Student: How does a binder grip a surface of prolines, valines and exposed loop backbone, with charged residues scattered around it? That is the problem at this site on an Actinomycetes bacterium's peptidase S26 domain-containing protein.

The target is: MLVRALAVLLRPVVRRIEVVGVSMIPTYRPGEYVWAVRRWRPLRASVVVIVPLPEDRSREIMKRVETVTDQGVWLVGDNAQASTDSRSFGVVPIGAIRWLAYPQRLAIPNPA

The starting nanobody is: EVQLVESGGGLVQAGGSLRLSCVASGIDLGMSHQAWYRQPPGNERDWVATIVGSSTRYADSVKGRFTVSRDNAKNTLYLQMNSLEPEDTATYYCWDWDRWIWGQGTLVTVSS

Modelled complex:
């Protein structure tokens, strides 16, 4: 019982997820795995986050914070041409962003 | 029971106006995070407008034409839609970020 209770308390802290889709290319590629770590710090620009979709809470997306305002967070994919992000679903409240992606990587400039 | 109920949709000619209402029951909208989305026929649900406290933000396609507001005394979210275009034809949904709930939607049809 104690071990099980401790495991329940620790489950929402860290989990392994597979990157799906192309919205974070070239920074993160489909098929690689990242850690989703419970958010432990204030959000700021360039941080990569994992957030559930309003249409389907079981589906999560990985996006980069572009801006943080009093209205919440504007999220973008690093692959702008193939990203469904805040341009489609709008501002996301800070309280809805409970997960950070690790490793955090800087956006790789796309060669023009 | 927690519910959002949209109303005010209908058939309107291009250039016309409609005001949508979203009445909340079982929750208090307060000064928190609500939004309007729309789903055009055969398409995915797109963000329209967000209200957080007294701050508002709009999708580019509706800026200057649509206004979101909230009346806390009536526990109601509004979307004033002016200068309507056929491309605004959609089912409009209200969304509450705190409770993670959708309304049932109200259909707006804009004829040319």
């Amino acid at each position: 019982m104690l071990v099980r209770a401790l495991a329940v308390l620790l489950r929402p802290v860290v989990r392994r997820i597979e990157v799906v889709g192309v919205s974070m290319i070239p920074t993160y590629r489909p098929g690689e795995y990242v850690w989703a770590v419970r958010r432990w710090r204030p959000l700021r620009a360039s941080v990569v986050v994992i957030v559930p979709l309003p249409e389907d809470r079981s589906r999560e997306i990985m996006k980069r914070v572009e801006t943080v305002t009093d209205q919440g967070v504007w999220l973008v994919g690093d692959n702008a041409q193939a990203s469904t992000d805040s341009r489609s679903f709008g501002v996301v409240p800070i309280g809805a962003i409970r997960w950070l992606a690790y490793p955090q990587r800087l956006a790789i400039p796309n060669p023009a | 029971e927690v519910q959002l109920v949209e109303s005010g949709g209908g058939l309107v000619q291009a250039g016309g106006s409609l005001r949508l209402s979203c009445v909340a029951s079982g929750i208090d909208l307060g000064m928190s995070h609500q939004a309007w989305y729309r789903q055009p026929p055969g398409n995915e649900r797109d963000w329209v407008a967000t209200i957080v406290g007294s701050s508002t933000r709009y999708a580019d396609s509706v800026k200057g034409r649509f206004t979101v507001s909230r009346d806390n005394a009536k526990n109601t979210l509004y979307l004033q839609m002016n200068s309507l275009e056929p491309e605004d034809t959609a089912t409009y949904y209200c969304w509450d970020w705190d409770r993670w709930i959708w309304g049932q939607g109200t259909l707006v049809t804009v004829s040319s």

Tutor: It has to cover nonpolar surface while satisfying any polar groups it buries. Every structure and binding effect here, however believable, is computed rather than measured. Numbering runs sequentially along each chain, without an antibody scheme. Substituted residues are always the binder's, and the partners they touch are the target's.

Student: What happens on changing tryptophan 95 to phenylalanine? It sits in CDR3, against target Pro54.

Tutor: That brings a large predicted gain and is carried forward. Phe95 still meets Pro54, while binder Trp100 leaves target Ala96 and gains a hydrogen bond to the Pro54 backbone. The smaller ring may let its neighbors settle more comfortably.

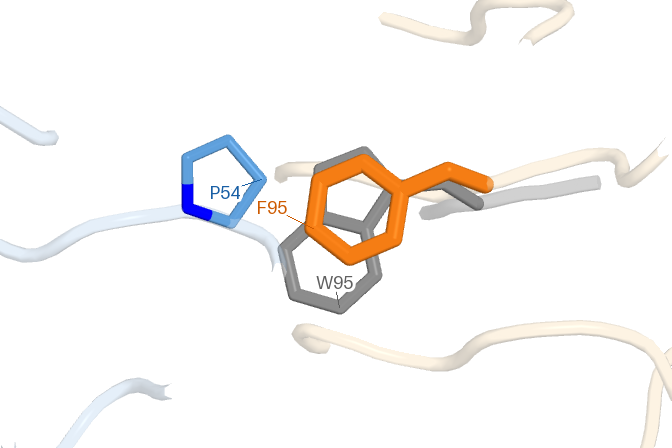
Tryptophan 95 to phenylalanine beside target Pro54, with the old side chain gray, the new one orange and the target blue. Only one of the repeated predictions is pictured each time, with dashes for its possible hydrogen bonds; some don't hold up in repeat predictions, and the text doesn't count them.

Student: What about histidine 33 to phenylalanine in CDR1, with serine 55 to glycine in CDR2? The histidine touches Pro93, the serine Gln71.

Tutor: Predicted binding is stronger, so both stay. Phe33 spreads across Gln71, Gly72, Val91, Val92 and Pro93, Gly55 only grazes Gln71, and binder Thr50 reaches target Val91. A nonpolar ring plausibly suits this largely hydrophobic patch, though the substitutions are not tested separately.

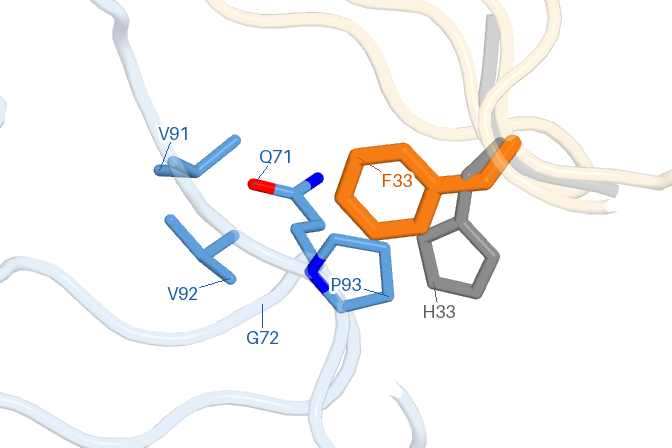
Histidine 33 to phenylalanine, with target Gln71, Gly72, Val91, Val92 and Pro93.

Student: And serine 54 to aspartate, at a CDR2 position with no lasting target contact?

Tutor: It is predicted to be harmless but no improvement, and is not kept. The aspartate finds no partner either, which probably explains why.

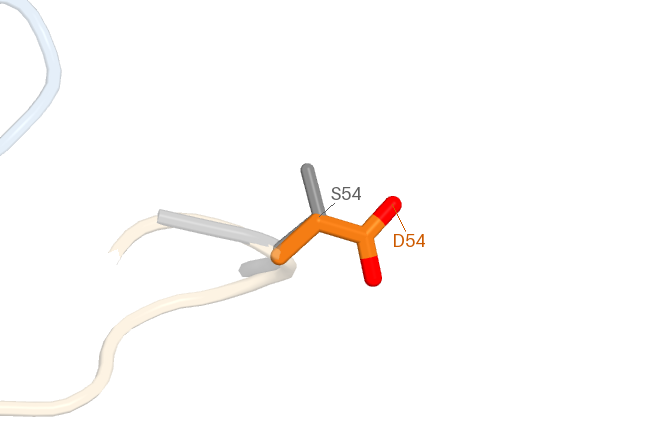
Serine 54 to aspartate, with no target residue near enough to draw.

Student: In CDR3, Trp100 lies against Pro52, Pro54 and target Arg57. How does tryptophan 100 to tyrosine fare?

Tutor: The modelled interaction gets weaker than in the best design so far. Tyrosine hydrogen-bonds to the backbone of Leu53 instead of Pro54 and loses Pro52. The broader indole seems to fit this loop better.

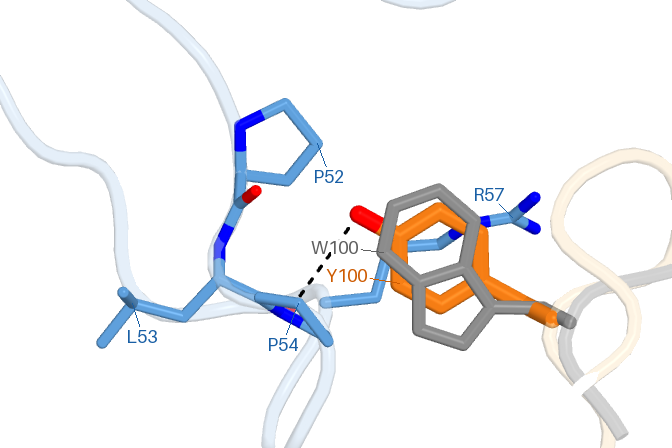
Tryptophan 100 to tyrosine, with target Pro52, Leu53, Pro54 and Arg57.

Student: Nearby, Trp97 touches Pro54, Val92, Pro93 and Ala96. What does tryptophan 97 to glutamine do?

Tutor: It is predicted to destabilize the complex greatly. The candidate cannot be placed reliably on the target, so its contacts are unknown. A flexible polar amide presumably cannot replace a ring bridging two nonpolar stretches.

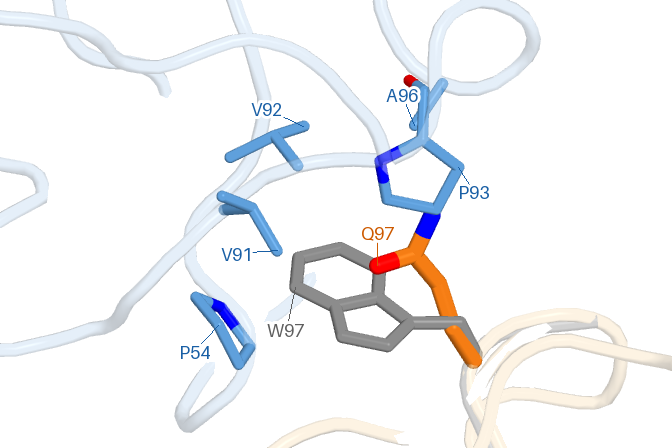
Tryptophan 97 to glutamine, overlaid on the earlier pose, with target Pro54, Val92, Pro93 and Ala96.

Student: Suppose we combine phenylalanine 33 to tyrosine, glycine 55 to aspartate and, in CDR3, arginine 99 to tyrosine. Phe33 covers the patch around Val91, while Gly55 skims Gln71 and Arg99 skims target Arg57.

Tutor: The predicted loss is large. Tyr33 retains only Pro93, Asp55 rests on Gln71, and Tyr99 remains marginal. The added hydroxyl at 33 may fit the patch poorly, but any of these substitutions could contribute.

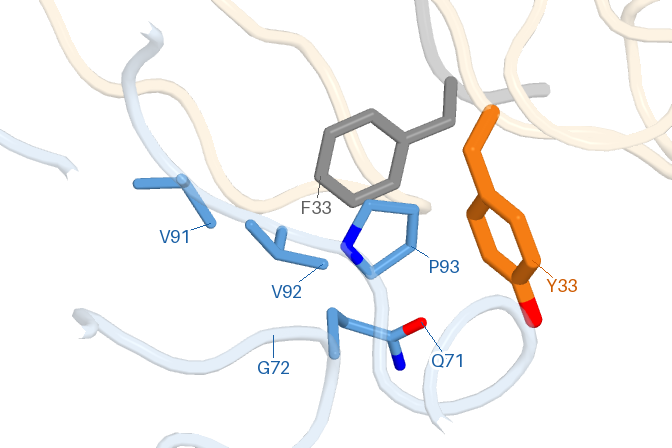
Phenylalanine 33 to tyrosine, with target Gln71, Gly72 and Val91 through Pro93.

Student: The binder's own Arg57, in CDR2, lies on Trp74 and Val91, whereas Asp98 in CDR3 has no stable partner. What of arginine 57 to phenylalanine with aspartate 98 to asparagine?

Tutor: Predicted binding is weaker. Phe57 keeps Val91 but loses Trp74, and Asn98 stays unengaged. Binder Phe33 also loses Gly72, and binder Thr50 loses Val91. Perhaps a rigid ring cannot follow the surface as arginine's long chain does, though the pair's effects are entangled.

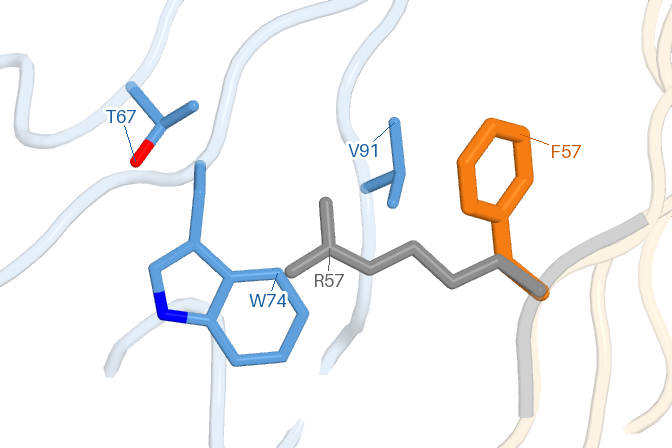
Arginine 57 to phenylalanine, with target Thr67, Trp74 and Val91.

Student: How about arginine 99 to proline, where the old side chain just brushes target Arg57?

Tutor: This is predicted to be very harmful. Pro99 makes no lasting contact, and the interface shifts. Binder Tyr37 gains Pro54 and Trp100 gains Leu53, but binder Phe33, Thr50 and Trp102 lose Gly72, Val91 and Glu55, respectively. Proline restricts the backbone and may distort CDR3.

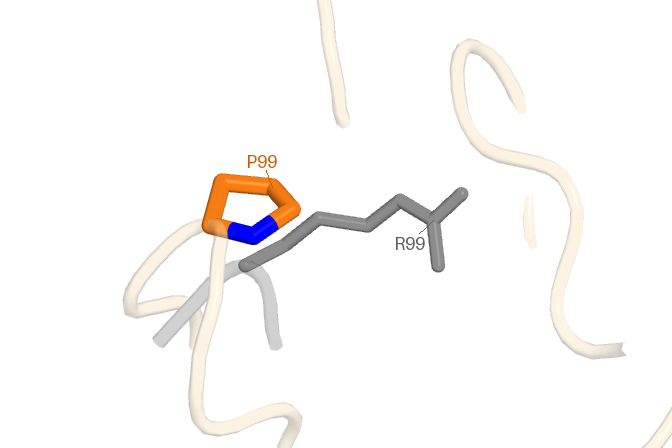
Arginine 99 to proline, with no target residue within drawing range.

Student: What follows from valine 52 to serine together with tryptophan 100 to tyrosine? The CDR2 valine touches Gln71, and the tryptophan holds the Pro54 loop.

Tutor: A predicted loss. Ser52 has no steady partner, although binder Ser54 now touches Asp70 and Gln71 and hydrogen-bonds to the Asp70 backbone. Tyr100 keeps the packing partners but bonds to the Pro52 backbone, and binder Phe33 loses Val91 and Val92. The tyrosine is unfavorable alone, so it may account for this; the serine's share is unclear.

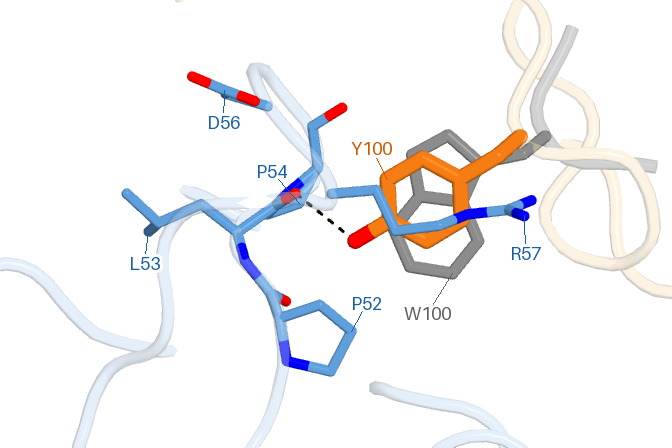
Tryptophan 100 to tyrosine, with target Pro52, Leu53, Pro54, Asp56 and Arg57.

Student: Another candidate has phenylalanine 33 to tyrosine, threonine 50 to phenylalanine and arginine 57 to proline. All the old residues touch Val91, and the arginine also meets Trp74.

Tutor: The modelled interaction gets much weaker, with no trustworthy bound arrangement. Extra bulk around Val91 and a proline in CDR2 could both interfere, but there are no contacts to settle the cause.

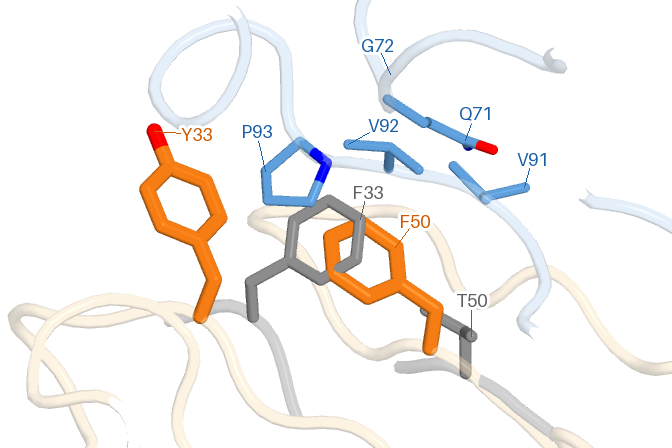
Phenylalanine 33 to tyrosine and threonine 50 to phenylalanine, with target Gln71, Gly72 and Val91 through Pro93.

Student: And methionine 31 to glutamate in CDR1, plus serine 54 to aspartate? Neither old residue consistently meets the target.

Tutor: Predicted binding is about unchanged, and the best design so far stands. Neither carboxylate engages the target, so both probably remain in water.

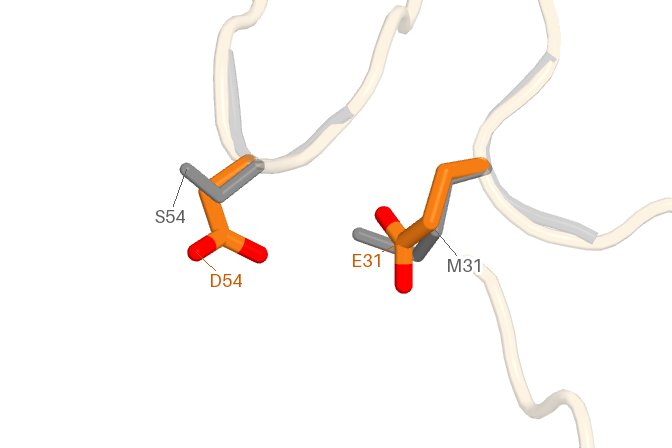
Methionine 31 to glutamate and serine 54 to aspartate, with no target residue close enough to show.

Student: What about leucine 29 to valine with phenylalanine 33 to tyrosine? In CDR1, Leu29 lacks a regular partner, while Phe33 spans its patch from Gln71 across to Pro93.

Tutor: The pair is predicted to destabilize the complex. Val29 stays out of contact, binder Trp100 picks up Leu53, and Tyr33 again holds only Pro93. That recurring retreat suggests a hydroxyl is costly to bury here, although the tyrosine is not tested alone.

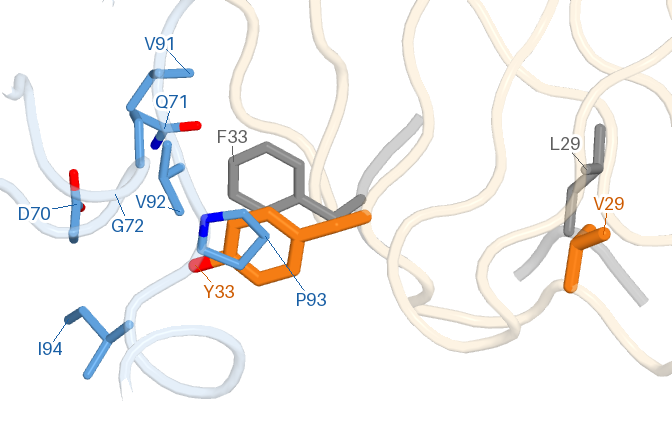
Phenylalanine 33 to tyrosine and leucine 29 to valine, with target Asp70 through Gly72 and Val91 through Ile94.

Student: Take threonine 56 to isoleucine and tryptophan 100 to arginine. The CDR2 threonine hardly reaches Gln71, and the tryptophan sits on Pro52, Pro54 and target Arg57.

Tutor: Predicted binding is far weaker. Ile56 stays peripheral. Arg100 loses both prolines and the backbone hydrogen bond, and lies against target Arg57. Binder Trp102 also loses its bond to Pro54, and binder Phe33 loses Gly72. Lost packing and repulsion between positive charges are likely causes, without clearing the isoleucine.

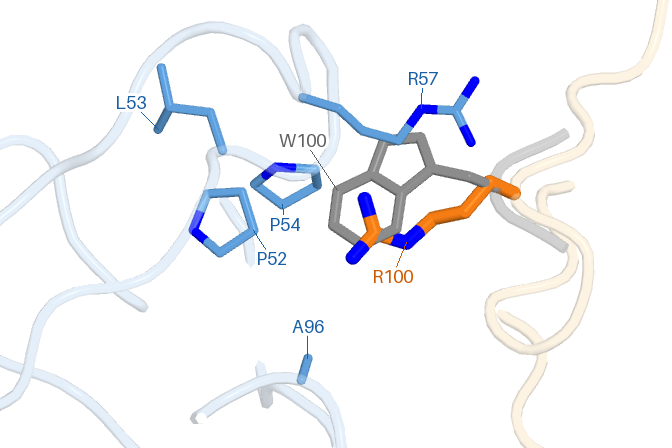
Tryptophan 100 to arginine, with target Pro52, Leu53, Pro54, Arg57 and Ala96.

Student: How do leucine 29 to valine, valine 52 to asparagine and arginine 99 to asparagine fare together? Leu29 is unengaged, Val52 rests on Gln71, and Arg99 grazes target Arg57.

Tutor: They are predicted to stabilize the complex, and all are carried forward. Asn52 and binder Ser54 both hydrogen-bond to the Asp70 backbone, and binder Arg57 meets Gln71. Val29 and Asn99 have no steady partners. Satisfying exposed backbone is a plausible benefit, but no single substitution can claim the gain.

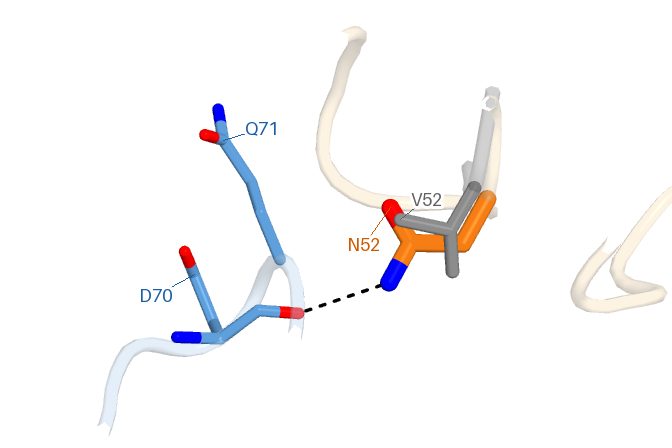
Valine 52 to asparagine, with target Asp70 and Gln71.

Student: With Asn52 bonded to that backbone, what does asparagine 52 to aspartate do?

Tutor: It is predicted to be harmful. Asp52 touches Gln71, but both bonds to Asp70 disappear, and binder Phe33 and Thr50 lose Gly72 and Val91, respectively. Aspartate lacks the amide's hydrogen-bond donor, and its charge may be unwelcome near Asp70.

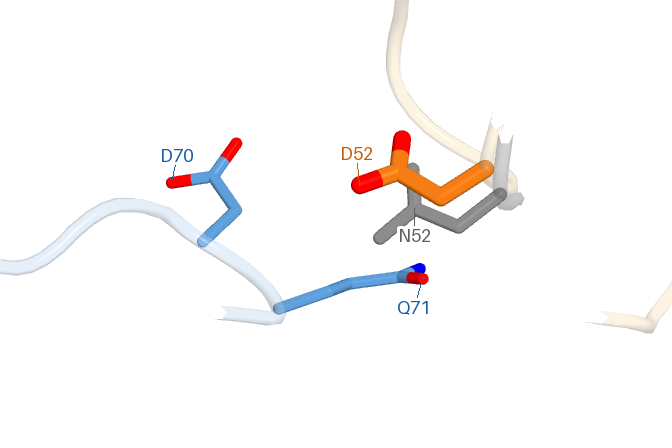
Asparagine 52 to aspartate, with target Asp70 and Gln71.

Student: What about asparagine 52 to valine, serine 54 to aspartate and threonine 56 to leucine? The asparagine and serine bond to Asp70, and the threonine skims Gln71.

Tutor: The modelled interaction gets weaker. Val52 returns to Gln71, Asp54 and Leu56 make no lasting contact, and binder Arg57 trades Gln71 for Trp74. Losing the backbone bonds probably matters. Aspartate at 54 is neutral in earlier candidates, but there it replaces a serine with no partner.

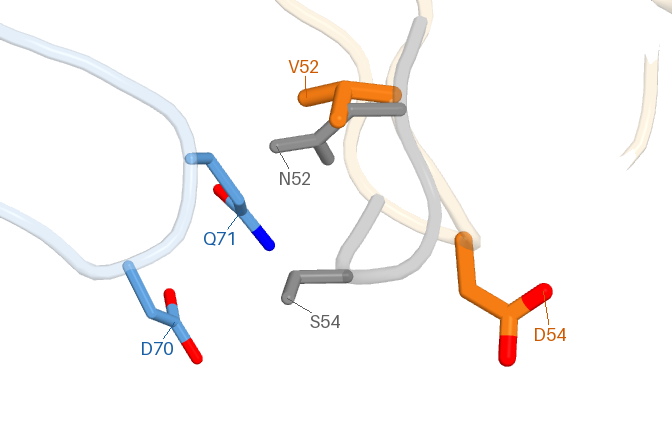
Asparagine 52 to valine and serine 54 to aspartate, with target Asp70 and Gln71.

Student: And asparagine 52 to histidine with tryptophan 97 to leucine? The asparagine bonds to Asp70, and the tryptophan covers Pro54, Val92, Pro93 and Ala96.

Tutor: A large predicted loss results, and no dependable placement emerges. Alongside the glutamine result, this suggests that position 97 needs a broad ring, though the histidine may contribute too.

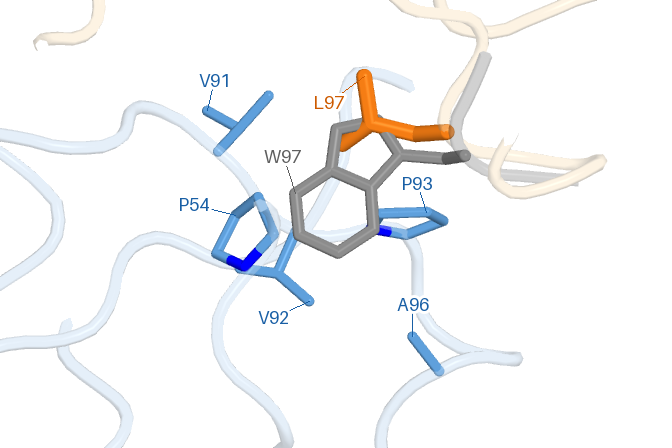
Tryptophan 97 to leucine, overlaid on the earlier pose, with target Pro54, Val92, Pro93 and Ala96.

Student: Which design comes out best overall?

Tutor: The one carrying Val29, Phe33, Asn52, Gly55, Phe95 and Asn99. Its predicted binding is far stronger than the starting nanobody's, and its interface is confidently modelled.

Its sequence is: EVQLVESGGGLVQAGGSLRLSCVASGIDVGMSFQAWYRQPPGNERDWVATINGSGTRYADSVKGRFTVSRDNAKNTLYLQMNSLEPEDTATYYCFDWDNWIWGQGTLVTVSS

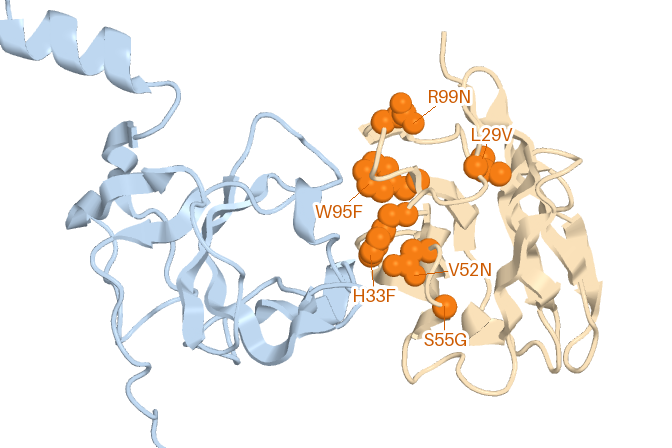
The final complex, with the target pale blue, the binder pale orange and the substituted side chains as orange spheres.

Student: So what does this target want from a binder?

Tutor: The predictions favor aromatic rings around target Pro54: phenylalanine at binder position 95 and tryptophans at 97 and 100. They also favor phenylalanine at 33 against target Val91 through Pro93, and neutral hydrogen-bond donors at 52 and 54 facing the target's Asp70 backbone. Binder Thr50 and Arg57 flank target Val91, while framework Tyr37, Trp47 and Trp102 add packing and backbone bonds, although no substitution probes those three.

The predictions argue against shrinking the tryptophans at 97 and 100, proline at 99 and negative charge at 52. Less certainly, because the evidence comes from combined substitutions, they also disfavor tyrosine at 33 and a positive charge at 100, beside the target's Arg57.